Scientist: The target is small ribosomal subunit protein uS2, from unclassified bacteria: MSVEIKELLEAGAHFGHKSEKWNPKMKPFIFTKRGGIHIIDLTKTKEKLEQALDFVKKISEQGKVLIFVGTKKQAQEIIKTEAIRAGMPYVNERWLGGTFTNFQTIIKQLKKLITLREDKEKGEWDKFSKKEKSLKQKQLEKLEKSIGGLEKLRELPSALYVVDSTREHLAIKEAKKMNIPAIAIVDSNGDPNDVDYPIPANDDAIKVVKFITTKMADAILEVKPVKEEEKDFREEKTEEGKKL

The starting minibinder is: GEIREEMERLGEEFLRKYKDSDEVLAKAQKAFYAMLEKYPDEEGLDIEIEEVLQYIIRKLREREQ

Colleague: All the target–binder structures are modelled, so every binding outcome is a prediction rather than a measurement.

Scientist: What do Q54H and R61E do in the binder's third helix?

Colleague: Predicted binding is about the same. Binder position 61 trades a salt bridge with target Glu10 for one with Lys6, plausibly offsetting the like charge now near Glu10. Position 54 remains peripheral, and the starting design stays the template.

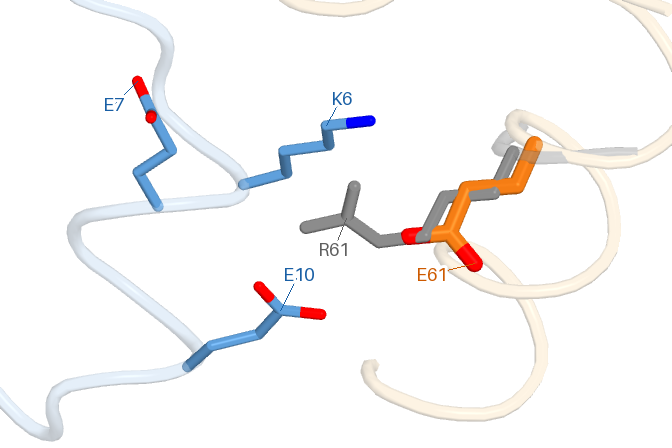
R61E beside target Lys6, Glu7 and Glu10, with the old side chain gray, the new orange and target residues blue. Throughout, dashed lines are the polar contacts of just the one model drawn; the text goes by what most predictions agree on, which may be fewer bonds.

Scientist: And L53K with I57D?

Colleague: A large predicted loss, with no reliable placement on the target. Binder Ile57 rests against target Lys6, Leu9 and Glu10 in the template, while Leu53 grazes Leu9. Charges probably suit that leucine's greasy surroundings poorly.

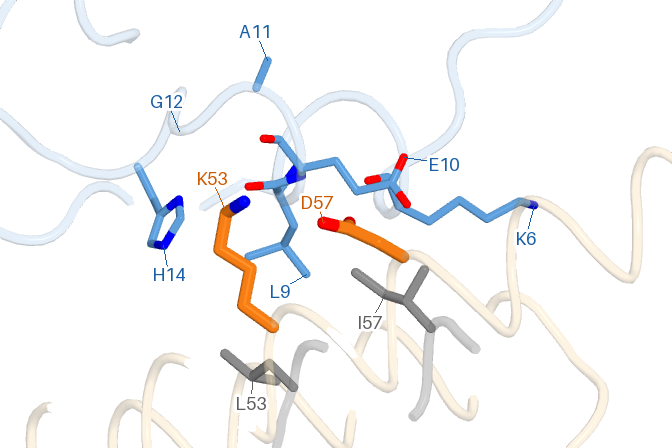
I57D and L53K overlaid on the template pose, near target Lys6, Leu9 and Glu10.

Scientist: What about L25F, Q29N and R61A?

Colleague: That mutant comes out far behind in the prediction, its position uncertain. In the template's second helix, Leu25 nestles against target Ile5, Lys6 and Leu9, and binder Gln29 hydrogen-bonds to the target backbone at Ile40 and Leu42. Phenylalanine may crowd and asparagine fall short, but no substitution is isolated.

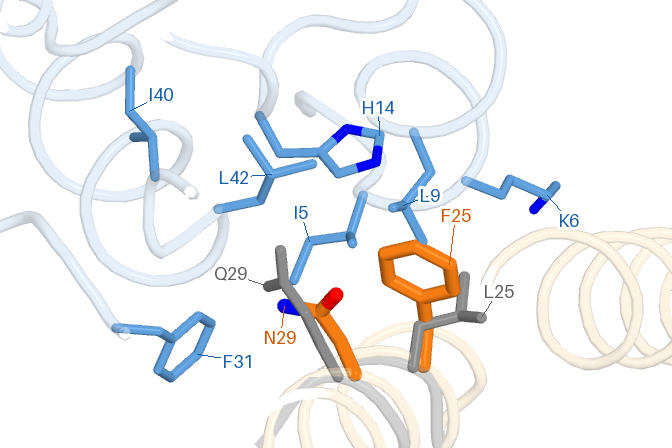
Q29N and L25F overlaid on the template pose, near target Ile5, Leu9, Ile40 and Leu42.

Scientist: How do L45E and E64W fare?

Colleague: Predicted binding is much weaker, without a dependable pose. Binder Leu45 only brushes target Arg34, while binder Glu64 forms a salt bridge with target Lys6, which tryptophan cannot do.

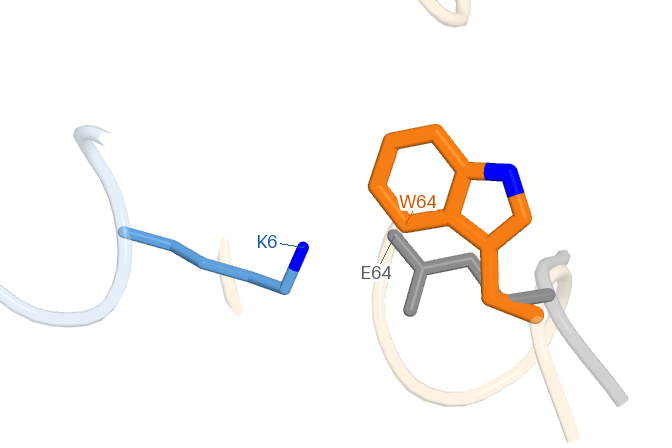
E64W overlaid on the template pose, beside target Lys6.

Scientist: E37D, E42D and R61Y?

Colleague: Essentially no predicted change. Binder Asp37 keeps the hydrogen bond to target Thr32, though loop position 42 loses its backbone bond to target Arg34. Binder Tyr61 lies against target Lys6 and hydrogen-bonds to Glu10, perhaps replacing the salt bridge.

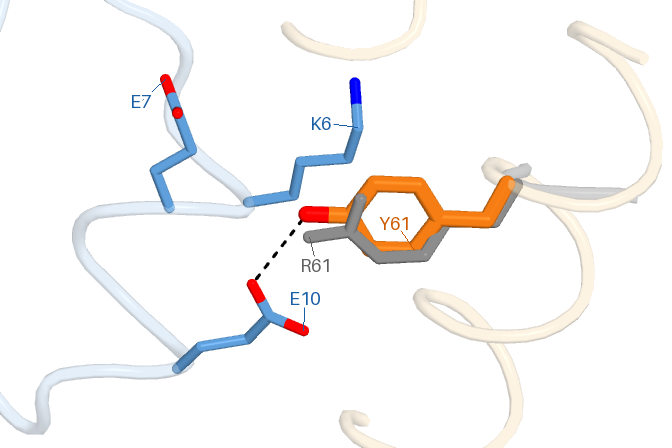
R61Y with target Lys6, Glu7 and Glu10.

Scientist: What happens with Y33R, L45R and R61L?

Colleague: They are expected to hurt badly, and no clear pose emerges. Binder Tyr33 hydrogen-bonds to target His14 and contacts Phe31 and Ile39, a patch that probably prefers a ring to a charge. Binder Arg45 might also repel target Arg34.

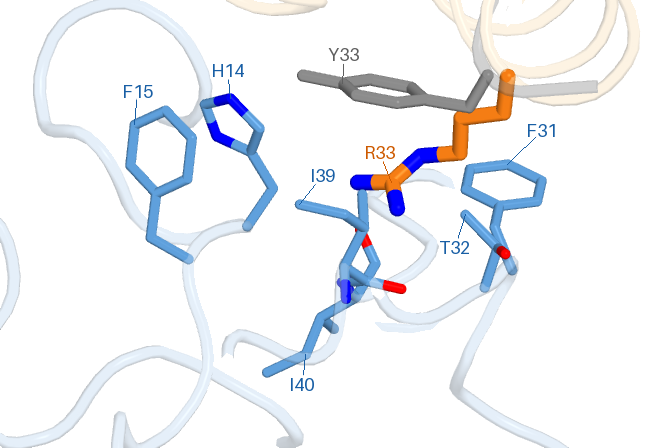
Y33R overlaid on the template pose, near target His14, Phe31 and Ile39.

Scientist: And E37P, E43R and E50D?

Colleague: This mutant is predicted to bind far worse, and its contacts are uncertain. Proline cannot keep binder Glu37's bond to target Thr32 and may distort the helix. Binder Glu50 hydrogen-bonds to target His14, possibly beyond aspartate's reach, while binder Glu43 only skims target Arg34.

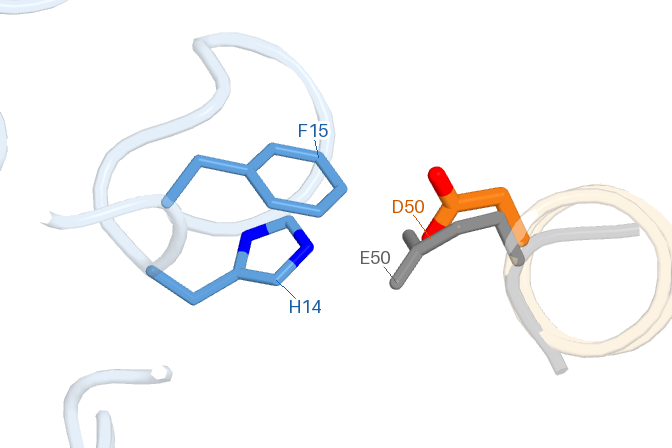
E50D with target His14 and Phe15.

Scientist: What about D22N and I57V?

Colleague: A predicted gain, making this the template. Binder Asn22 gives up aspartate's salt bridge with target Lys46, keeps the bond to Ile5's backbone and adds one to Glu4. A neutral amide may sit better beside that acid, though either substitution could be responsible. Target Leu9 now meets binder Leu53 instead of positions 25 and 57, and binder Tyr33 loses its hydrogen bond to target His14.

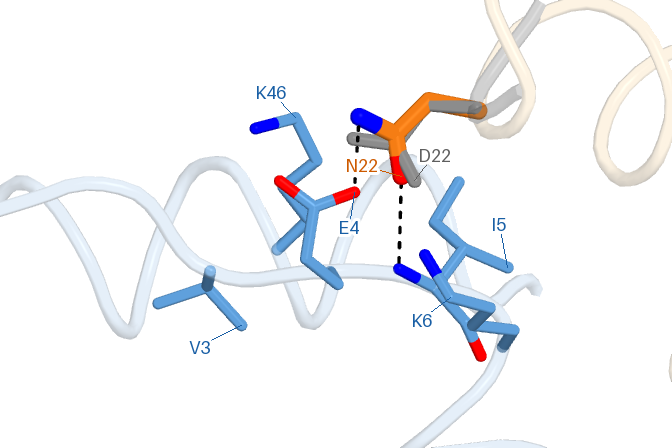
D22N with target Glu4, Ile5 and Lys46.

Scientist: How do Y33F and L36F compare with that template?

Colleague: They come out behind in the prediction. Binder Phe33 still touches target His14 and Ile39, and binder Phe36 adds a backbone hydrogen bond with target Arg34. However, binder Glu37 loses hold of target Thr32, which may contribute.

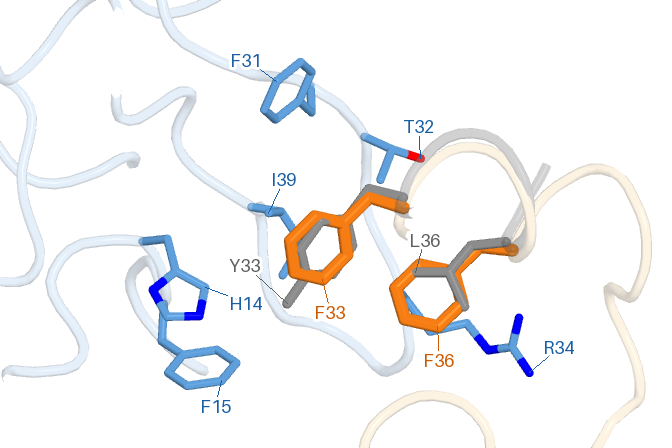
Y33F and L36F with target His14, Thr32, Arg34 and Ile39.

Scientist: Q29R, D41N and R61A?

Colleague: Predicted binding is far weaker, with no trustworthy pose. Binder Arg29 would bring charge against target Phe31 and Leu42, probably a poor match, and binder Ala61 cannot pair with target Glu10. Binder Asp41 has no stable contact to lose.

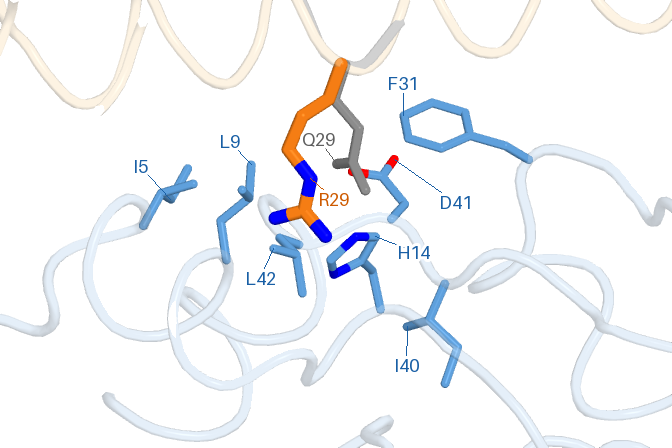
Q29R overlaid on the template pose, near target Phe31, Ile40 and Leu42.

Scientist: What do K30D and Q54R give?

Colleague: A predicted loss. Binder Asp30 still touches target Phe31, and binder Arg54 finds no lasting partner. The cost may be indirect, since binder Gln29 loses its bond to target Ile40, and binder Tyr33 and Glu37 lose packing against target His14 and Thr32, respectively.

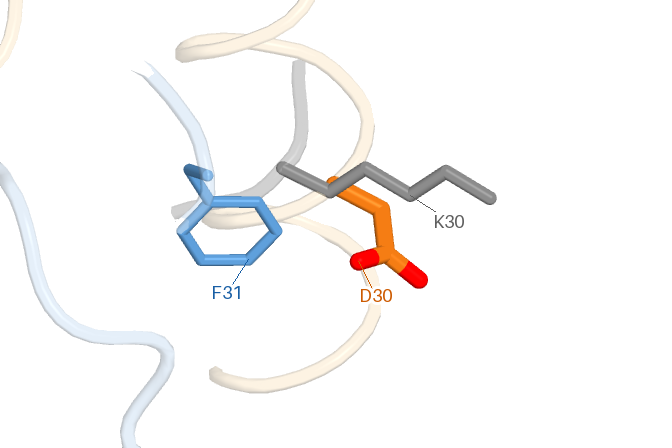
K30D beside target Phe31.

Scientist: And Y33F, A34G and K38E?

Colleague: The mutant falls far behind in the prediction and cannot be placed reliably. Binder Ala34 and Lys38 have no consistent target contacts, but glycine may loosen the helix that presents the ring at position 33 to target His14 and Ile39.

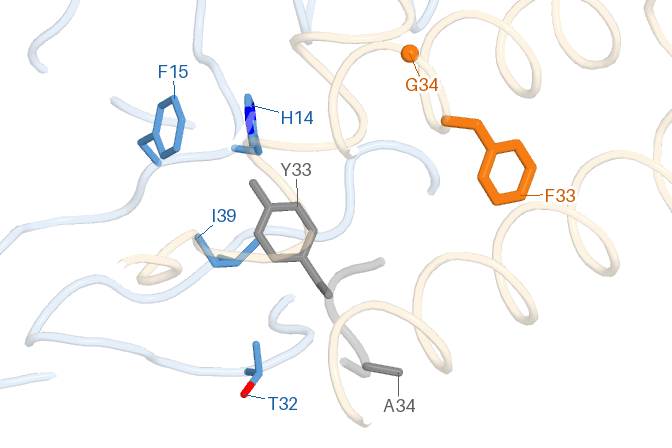
Y33F and A34G overlaid on the template pose, near target His14 and Ile39.

Scientist: How about N22W, K30N and Y39D?

Colleague: They are expected to hurt greatly, leaving the pose unresolved. Tryptophan is probably too bulky for binder Asn22's niche among target Glu4, Ile5 and Lys46. Binder Lys30's contact with target Phe31 and binder Tyr39's faint one with target Arg34 may suffer too.

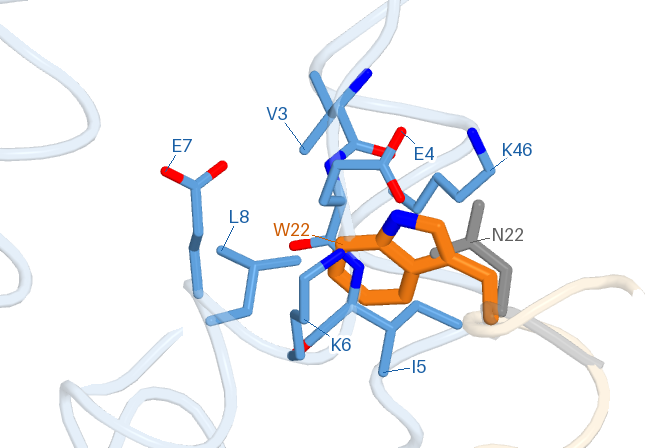
N22W overlaid on the template pose, near target Glu4, Ile5 and Lys46.

Scientist: Y33F, E42D and R61M?

Colleague: A large predicted loss. Binder Phe33 keeps the ring contacts, but Asp42 drops the backbone bond to target Arg34, and binder Met61 only grazes target Lys6 and Glu10. Unlike glutamate or tyrosine earlier, methionine offers no polar replacement for the salt bridge, which may matter.

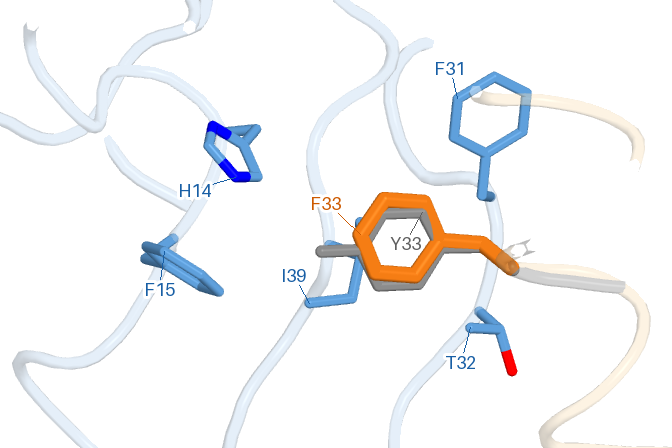
Y33F with target His14, Phe31 and Ile39.

Scientist: What do Q29M and L36F do?

Colleague: The prediction is roughly level, so the template stays. Binder Met29 exchanges glutamine's bonds to the target backbone for added packing against target Leu9 and His14. Binder Phe36 reaches target Thr32 as well as Arg34, while binder Glu37 lets go of Thr32. These trades may cancel.

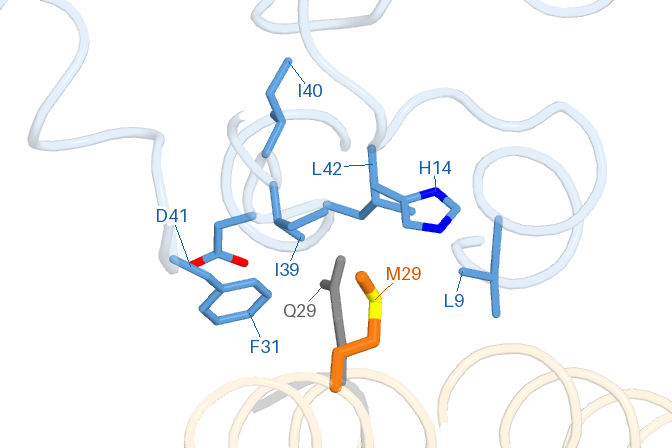
Q29M with target Leu9, His14, Phe31 and Leu42.

Scientist: What about E37H, V57A and R61A?

Colleague: That mutant is predicted to bind far worse, with no settled placement. In the template, binder Val57 and Arg61 both lie against target Lys6 and Glu10, and two alanines would probably leave that surface uncovered, besides removing the salt bridge. Histidine may also fail to keep binder Glu37's bond to target Thr32.

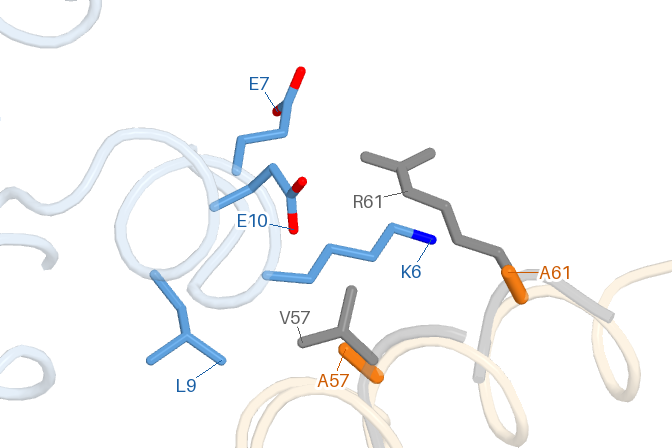
V57A and R61A with target Lys6, Leu9 and Glu10.

Scientist: And Q29M, L36F and I49V?

Colleague: Predicted binding is stronger, and all three are carried forward. Binder Met29 sits against target Leu9, Phe31 and Leu42, and binder Phe36 adds a backbone bond with target Arg34. Binder Tyr33 regains its bond to target His14, and binder Leu45 meets target Arg34. Only I49V separates this from the earlier mutant with Q29M and L36F, yet neither residue at 49 steadily touches the target, so its effect is presumably indirect, perhaps through helix packing.

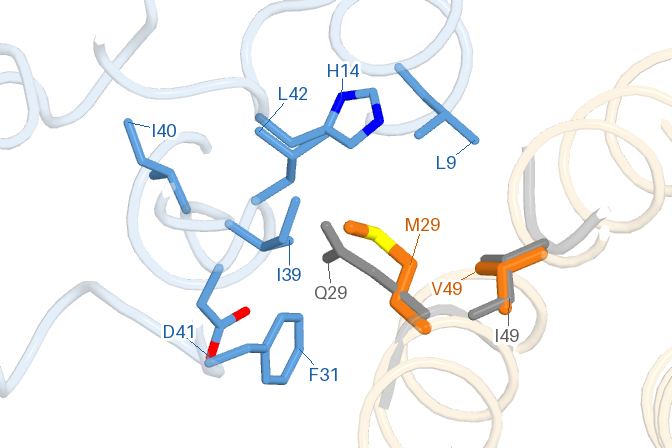
Q29M and I49V with target Leu9, His14, Phe31 and Leu42.

Scientist: Which design is best overall?

Colleague: The one carrying D22N, Q29M, L36F, I49V and I57V. It is predicted to bind far better than the start, with a confidently modelled interface. Its sequence is: GEIREEMERLGEEFLRKYKDSNEVLAKAMKAFYAMFEKYPDEEGLDIEVEEVLQYIVRKLREREQ

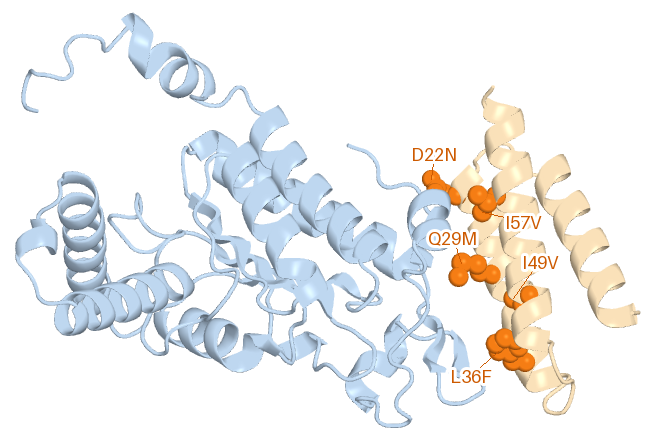
The whole final complex, with the target pale blue, the binder pale orange and the side chains that differ from the start as orange spheres.

Scientist: So what does this target want from a binder?

Colleague: The predictions favor a nonpolar center shared between two helices. Binder Leu25, Met29 and Leu53 together cover target Ile5, Leu9, Phe31 and Leu42, although glutamine also serves at 29 by bonding to the target backbone. Position 33 seems to want tyrosine, whose ring meets target Phe31 and Ile39 while it hydrogen-bonds to His14, as binder Glu50 also does. Every mutant with phenylalanine at 33 comes out behind, though always alongside other substitutions.

Around that center, they favor a small polar residue such as asparagine at binder position 22, beside target Glu4 and Ile5. Target Lys6 and Glu10 suit a branched nonpolar side chain at 57, a long one capable of polar bonding at 61, and an acid at 64. Target Thr32 takes a hydrogen bond from binder Glu37, while target Arg34 is held by binder Phe36, Leu45 and the loop backbone at 39 and 42. Alongside Met29 and Phe36, valine is preferred to isoleucine at binder position 49.

What to avoid is less certain, because those substitutions all come in groups. The predictions argue against charges at binder positions 29, 33, 53 and 57, bulky rings at 22, 25 and 64, purely nonpolar side chains at 61, and proline or glycine within the second helix.